# Editing a minibinder against an archease domain-containing protein

The target is an archease domain-containing protein from Methanoregulaceae.

Target sequence: MGFTELSHTADVKIQVSAPTLNALFSDAFEALMQVMYGKDRRGGTRREFTLHADNNESLLVDFLSEVLFISEVDGLVFSRADITICREELHAVLDGEPFDPSRHAGGTEVKGISYSGLSISHDTNGYMLDILLDV

Starting binder: RPFFLDKFELYRLRRLSRALSYYEQQYRHLVSRSNGKRARRTVEQYQNKIRRIREKLRRVLLRFLRRRAAEQQ

The two are predicted to dock like this:
């Protein structure tokens, strides 16, 4: 008796722990880029945007979704995000480069950012994030 | 003359097409379940992203057609 799983679980779960909300968002950004493109990412091309949302969870999903969207539409791979968060408003400056098949093709294709199981918790030890990437 | 896309153009089309399908699917799912002000903002965000992807797809194809026309001269 046997079977082969030709299709695995569609989602990648990311857990992030950080001392500040900014660091949490930055580490989530880094996790997304590493899953998609790996670690060899360089700068040279800048993108910038501002987002507003009603709470931190929505702001995070909107942030990661915009990074994913710009990456897909413009064919860019980002190495750095400079993030400023104040009262559920986020300003981001992304730095990256054109997608290079020789360096960036080994990662996982991410379709979107899921609200399913999403949580940000905060206590005296810092922030904790559970988030699901839809692949 | 045979139709040809280089490796980078093919990659771009595949990624844009996948992104379009994803946002169209999410849009349909959201509209079937949604009520309230937050849901309407999210629907509008998806509609905007769908429009932007379609426009980008058109531009990629137009660049290809212009290149083919130049090669034929």
């Amino acid at each position: 008796m046997g079977f082969t799983e030709l299709s695995h679980t569609a989602d990648v779960k990311i857990q992030v722990s950080a001392p500040t909300l900014n660091a949490l968002f930055s580490d989530a950004f880094e996790a997304l880029m590493q899953v998609m493109y790996g670690k060899d990412r360089r700068g040279g091309t800048r993108r910038e945007f501002t987002l507003h949302a009603d709470n931190n969870e929505s702001l995070l999903v909107d942030f990661l979704s915009e990074v994913l969207f710009i990456s897909e539409v413009d064919g860019l791979v980002f190495s750095r995000a400079d993030i400023t968060i104040c009262r559920e408003e986020l300003h981001a400056v992304l730095d990256g480069e054109p997608f290079d098949p020789s360096r960036h093709a080994g990662g996982t294709e991410v379709k979107g950012i899921s609200y399913s199981g999403l949580s940000i918790s905060h206590d005296t030890n810092g922030y904790m994030l559970d988030i699901l990437l839809d692949v | 003359r045979p139709f040809f896309l280089d490796k980078f153009e093919l990659y771009r089309l595949r990624r844009l097409s996948r992104a379009l399908s994803y946002y169209e699917q999410q849009y349909r799912h959201l509209v079937s379940r949604s009520n309230g002000k937050r849901a309407r903002r999210t629907v509008e965000q998806y509609q905007n992203k769908i429009r932007r992807i379609r426009e980008k797809l058109r531009r990629v194809l137009l660049r290809f057609l212009r290149r083919r026309a130049a090669e034929q001269q």

Nothing here was measured in a lab: every structure and every effect on binding is a computational prediction.

## The two binder helices and the target surface they face

Does Tyr22Phe make the binder–target association less stable?

Result: Yes, it is predicted to be less stable. Tyr22, on the binder's first helix, lies against Lys111 and Gly112 in a target strand. Phenylalanine keeps the ring but drops the hydroxyl, and the variant has no reliable docked position. The hydroxyl therefore seems to matter, although the starting contacts don't show why. The starting design remains the parent, the best design so far, on which each trial builds.

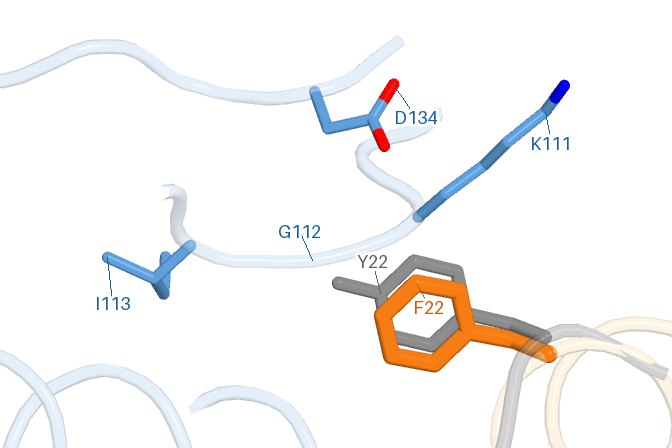
Tyr22Phe near target Lys111, Gly112 and Asp134, with the old side chain gray, the new one orange and target residues blue. The close-ups each come from a single predicted structure, whose polar contacts are dashed; the text goes by what most predictions agree on, which may be fewer bonds.

Tighter or looser binding after Tyr23His, Lys49Phe and Ile53Phe?

Result: Much looser, as modelled. In the parent, all three positions touch Phe69 on a target helix, Tyr23 from the binder's first helix and the others from its second. Lys49 also forms a salt bridge with target Glu66. The variant cannot be placed with confidence. Reshaping so much around one aromatic ring may spoil the fit, but no single edit can be blamed.

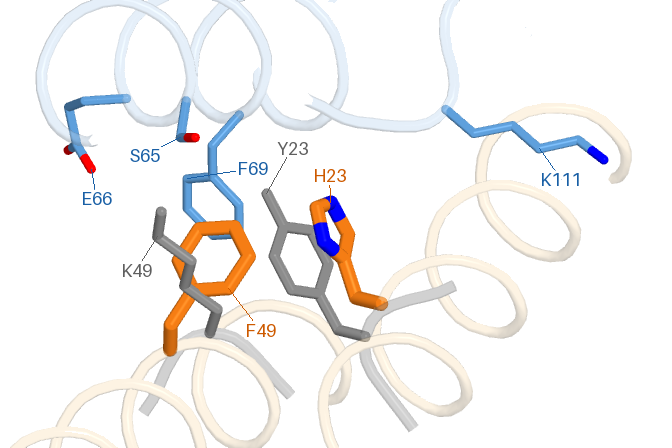
Lys49Phe and Tyr23His, laid onto the parent's pose, near target Glu66, Phe69 and Lys111.

Does the variant with Leu16Gln, Arg41Lys and Lys49Val weaken or strengthen the association?

Result: It is predicted to weaken it greatly. Binder Leu16 makes a hydrophobic contact with target Val73, which polar glutamine would suit less well. Valine at 49 cannot replace the salt bridge to Glu66, while Arg41 only grazes target Asp54 to begin with. No dependable arrangement emerges, so these explanations are tentative.

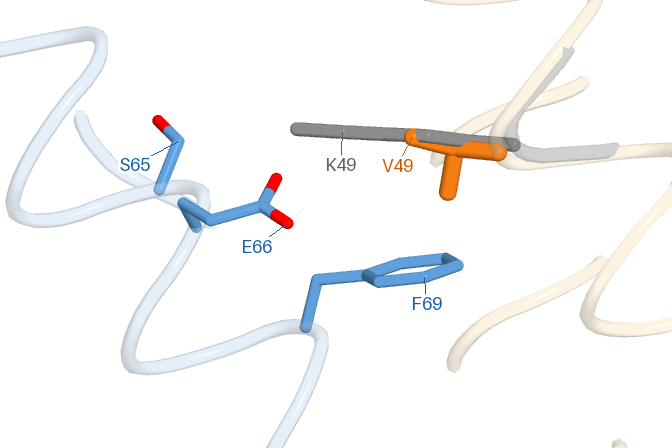
Lys49Val, laid onto the parent's pose, beside target Ser65, Glu66 and Phe69.

Do Leu16Ala, Arg18Glu and Ile53Tyr make this binder stickier?

Result: No, it is expected to be far less sticky. The parent's Arg18 touches target Lys111 and pairs with Glu109 in a target loop, so glutamate would put like charges together. Alanine offers Val73 less surface than leucine does, and tyrosine adds bulk beside Phe69. Any of these could explain why the docking becomes uncertain.

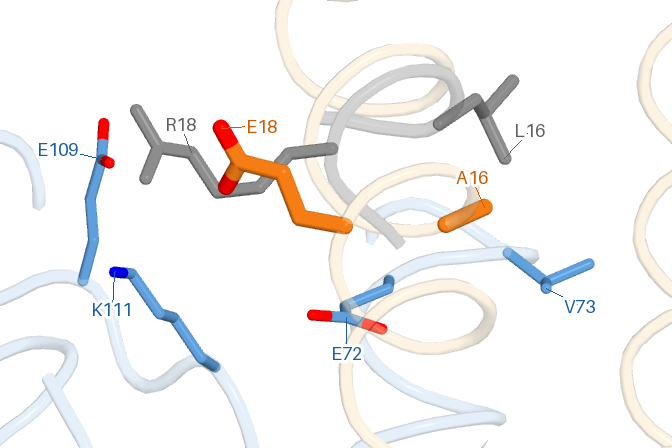
Arg18Glu and Leu16Ala with target Glu72, Val73, Glu109 and Lys111.

## Around target Glu72 and Phe69

Which direction does the affinity move with Ala19Leu?

Result: Sharply upward, by prediction. Ala19, on the binder's first helix, has no consistent contact with the target, whereas leucine reaches Glu72. Glutamate has a nonpolar stretch below its charged tip, and leucine probably fills empty space against it. This edit is made alone, so it earns the credit, and the Leu19 design becomes the parent.

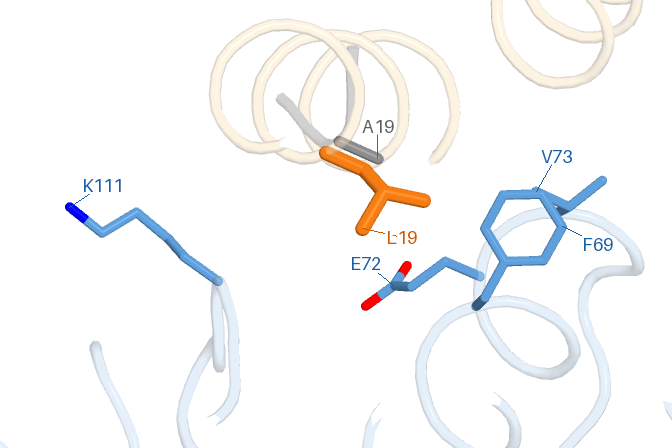
Ala19Leu among target Phe69, Glu72, Val73 and Lys111.

Do Arg14Tyr, Lys49Gln and Ile53Asp make the association less stable?

Result: Yes, the computed stability falls a long way. The binder adopts a different pose. Tyr14 loses the salt bridge that Arg14 makes with target Glu109, and Asp53 loses isoleucine's contact with Phe69. Gln49 leaves Glu66 and Phe69 to hydrogen-bond with target Asp62 and Tyr115. The new bonds apparently do not make up for the losses.

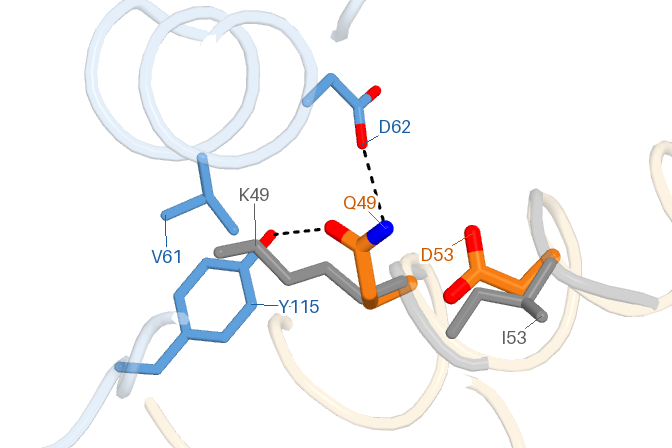
Lys49Gln and Ile53Asp near target Asp62 and Tyr115, with the old binder laid onto the new pose.

Tighter or looser binding after Leu16Met, Arg18Trp and Arg52Trp?

Result: The prediction is much looser. In the parent, Leu16 meets target Val73, Arg18 pairs with Glu109 and Arg52 rests against Phe69. Tryptophan at 18 would remove an awkward positive charge near target Lys111, but also the salt bridge. The variant finds no convincing placement, perhaps because rigid tryptophans fit poorly where flexible arginines lie.

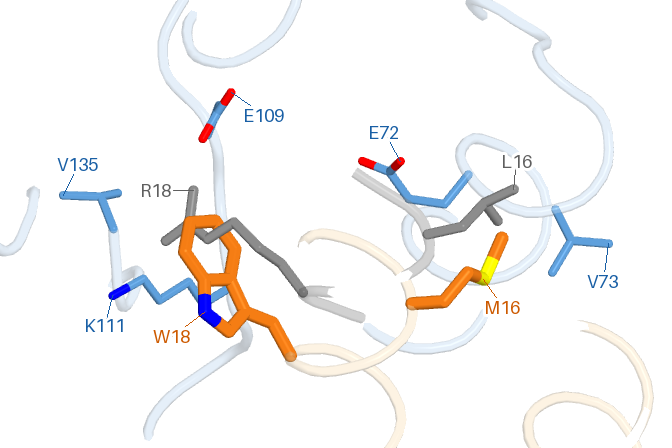
Arg18Trp and Leu16Met with target Val73, Glu109 and Lys111.

Does the variant with Tyr11Ile, Leu19His and Tyr23Met weaken or strengthen the association?

Result: It weakens it considerably in the model. Replacing the binder's tyrosines loses the contacts with target Phe99, in a loop, and Phe69. His19 trades Glu72 for Leu68 and Phe69 and hydrogen-bonds to the backbone of Lys111. Binder Arg14 and Arg38 gain contacts, while Arg18 stops lying against Glu109. The lost aromatic packing may outweigh what is gained.

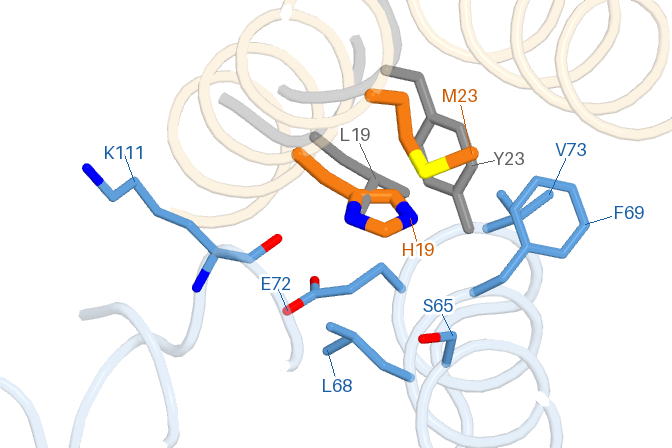
Leu19His and Tyr23Met with target Leu68, Phe69, Glu72 and Lys111.

## The acidic patches at target Glu66 and Glu109

Does Lys49Asp make this binder stickier?

Result: No, it is predicted to be less sticky. Aspartate still touches target Phe69, but the salt bridge with Glu66 is gone. With only this edit in play, the likely lesson is that a short, negative side chain is a poor neighbor for that glutamate. The parent keeps its lysine.

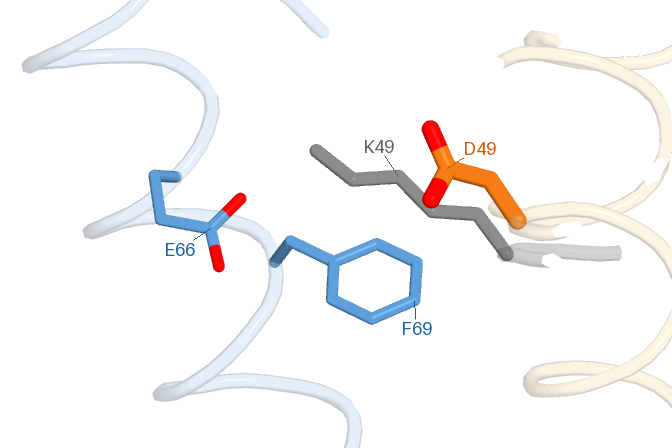
Lys49Asp beside target Glu66 and Phe69.

Which direction does the affinity move with Arg12Ala, Arg18Leu and Lys49Pro?

Result: Steeply downward, as computed. The parent's Arg12 hydrogen-bonds to the backbone of target Glu72 and Val73, while Arg18 and Lys49 pair with Glu109 and Glu66. None of the new side chains can make those bonds, and proline may also kink the binder's second helix. The variant has no trustworthy pose in which to separate these effects.

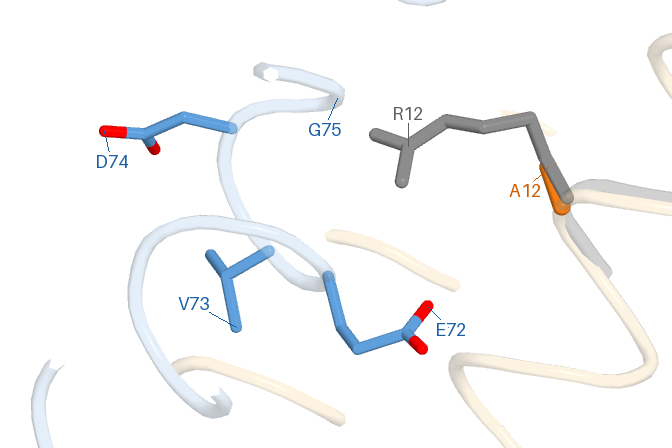
Arg12Ala, laid onto the parent's pose, near target Glu72, Val73, Asp74 and Gly75.

Do Arg15Lys, Leu19Ile and Lys49His make the association less stable?

Result: Yes, far less stable in the prediction. Binder Arg15 forms a salt bridge with target Glu72 and leans on Glu109; lysine keeps the charge but has less reach. Isoleucine branches closer to the backbone than Leu19 and may fit Glu72 differently. Histidine, usually neutral, is a weaker partner for Glu66 than lysine. The edits look mild, yet together they leave the binder's position unresolved.

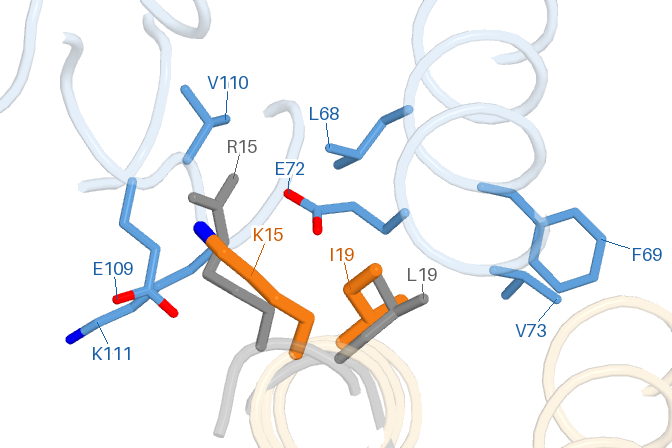
Arg15Lys and Leu19Ile with target Phe69, Glu72, Glu109 and Lys111.

Tighter or looser binding after Arg14His, Leu19Asn and Lys49Ile?

Result: Binding is expected to be much looser. The edits remove the binder side chains that form salt bridges from position 14 to Glu109 and from 49 to Glu66. They also put a smaller, polar residue where Leu19 meets Glu72. No clear docking is found, and the share of each loss is unknown.

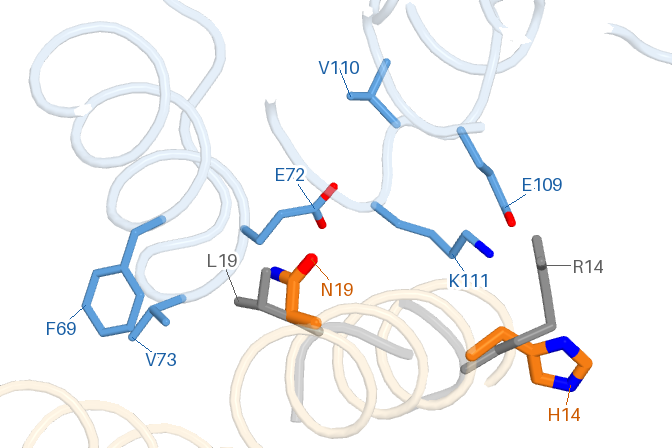
Leu19Asn and Arg14His, laid onto the parent's pose, near target Glu72, Glu109 and Lys111.

Does the variant with Arg15His, Leu19Met and Lys56Ile weaken or strengthen the association?

Result: A large weakening is predicted. His15 hydrogen-bonds to target Glu72 in place of the salt bridge, Met19 touches Phe69 as well as Glu72, and Ile56 keeps lysine's contact with Val73. The pose shifts, however. The second helix gains contacts with target Asp62 and Tyr115, while binder Phe8 and Tyr11 come away from Phe99. Reasonable local contacts may thus come at the expense of the first helix's grip.

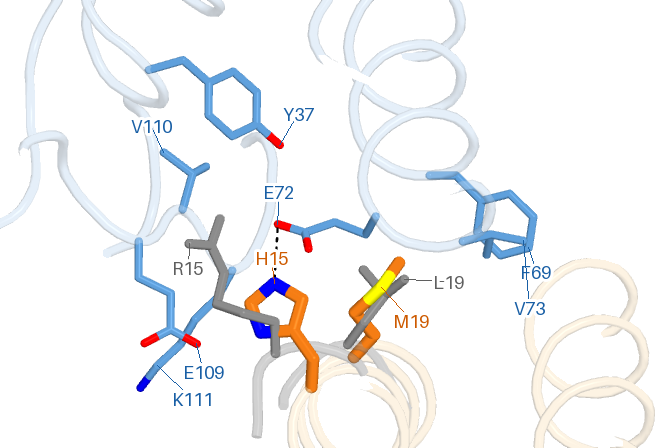
Arg15His and Leu19Met with target Phe69, Glu72 and Glu109.

## The target helix near Ser65 and the neighboring loops

Do Arg18His, Lys49Tyr and Val60Ile make this binder stickier?

Result: No, the modelled binder is less sticky. His18 hydrogen-bonds to target Glu109, Tyr49 exchanges Glu66 and Phe69 for Ser65, and position 60 stays clear of the target. As the pose shifts, binder Arg52 picks up Glu66, Gln45 bonds to Asp62 and Leu19 reaches Lys111. But Arg12 loses its bond to the Glu72 backbone, Arg14 its salt bridge and Tyr23 its contact with Phe69. The cost may lie in this rearrangement.

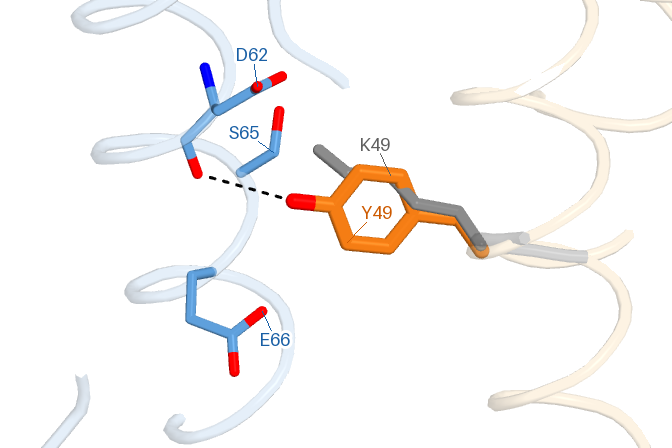
Lys49Tyr near target Asp62, Ser65 and Glu66, with the old binder laid onto the new pose.

Which direction does the affinity move with Gln47Ala, Asn48Arg and Lys49Phe?

Result: Upward, by prediction. Binder Phe49 spreads across target Ser65, Glu66 and Phe69. Arg48, where asparagine had no lasting contact, takes over the salt bridge to Glu66. Position 47 stays out of contact, and Tyr23 lets go of Phe69.

The neighbors seem to divide lysine's work, one supplying charge and the other packing. Lys49Phe also appears in an earlier losing combination, without Arg48, so it cannot be credited alone. All three edits join Leu19 in the new parent.

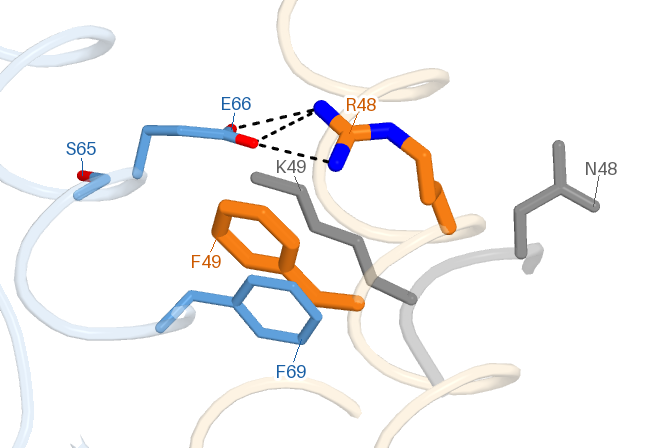
Lys49Phe and Asn48Arg against target Ser65, Glu66 and Phe69.

Do Arg18Leu, Lys37Arg and Arg41Lys make the association less stable?

Result: Yes, the computed association is much less stable. Leu18 only brushes target Glu109, where arginine forms a salt bridge. Binder positions 37 and 41 lose their faint contacts with Asp54, though Lys41 still skims His52 and Ala53, and Arg15 settles against Glu72. Losing a polar partner for Glu109 is the most visible cost, but it is not isolated.

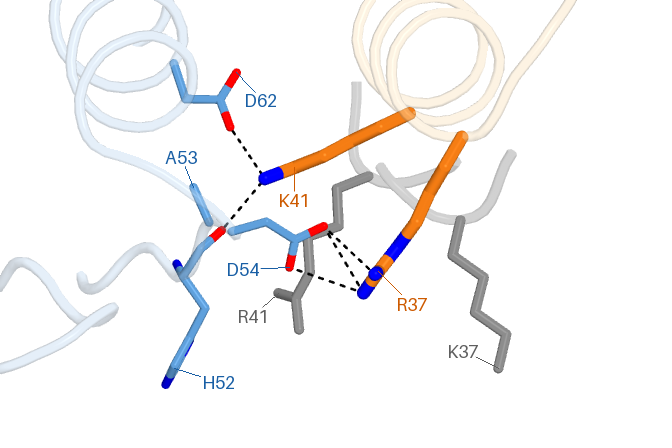
Arg41Lys and Lys37Arg near target His52, Ala53, Asp54 and Asp62.

Tighter or looser binding after Phe8Leu, Glu9Asp and Arg18His?

Result: Tighter, as modelled. Binder Leu8 keeps phenylalanine's contact with target Phe99 but gives up Pro101, and position 9 has no stable contact either way. His18 replaces the salt bridge to Glu109 with a hydrogen bond and close packing. Histidine may suit this spot by engaging Glu109 without a full positive charge near Lys111. It also appears in an earlier losing variant, however, so the gain belongs to the set. All three edits are kept.

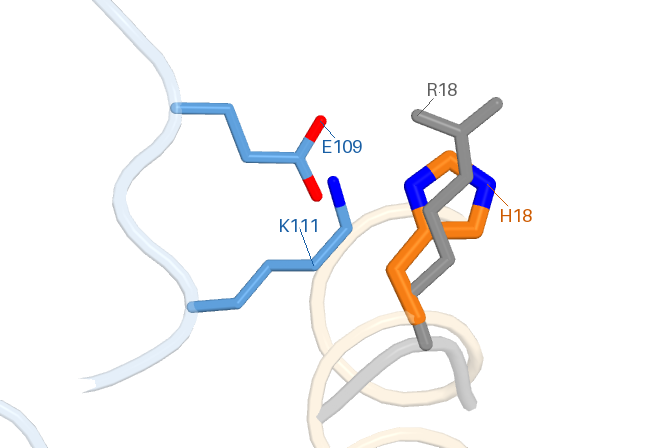
Arg18His beside target Glu109 and Lys111.

## What this target wants from a binder

The best design carries Phe8Leu, Glu9Asp, Arg18His, Ala19Leu, Gln47Ala, Asn48Arg and Lys49Phe. It has a confidently modelled interface and is predicted to bind far better than the start.

Final binder: RPFFLDKLDLYRLRRLSHLLSYYEQQYRHLVSRSNGKRARRTVEQYARFIRRIREKLRRVLLRFLRRRAAEQQ

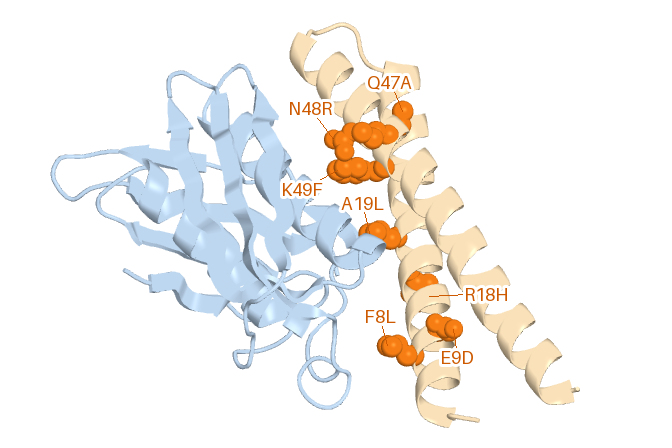
The final complex, with the target pale blue, the binder pale orange and side chains that differ from the start as orange spheres.

On the binder's first helix, the predictions most clearly favor leucine at 19, against target Glu72 and Lys111, and tyrosine at 22, which in the final model hydrogen-bonds to target Asp134. With less direct evidence, they favor Arg15 between Glu72 and Glu109, and a hydrogen-bond donor such as histidine or arginine at 18. Binder Phe4, Leu8 and Tyr11 provide hydrophobic cover for Phe99 and Pro101, as Leu16 does for Val73.

On the second helix, they favor surrounding target Phe69 with Phe49, Ile53 and the long side chain of Arg52, while Arg48 supplies a positive charge for Glu66. Binder Arg41 and Gln45 add polar bonds around Asp62, Arg38 rests on Tyr115, and Lys56 on Val73.

The predictions argue against removing the hydroxyl at 22 or putting aspartate at 49. More tentatively, since the edits come in groups, they disfavor acidic or purely hydrophobic residues at 18, polar residues at 16 or 19, and changes that pull the binder away from Phe69 or Phe99.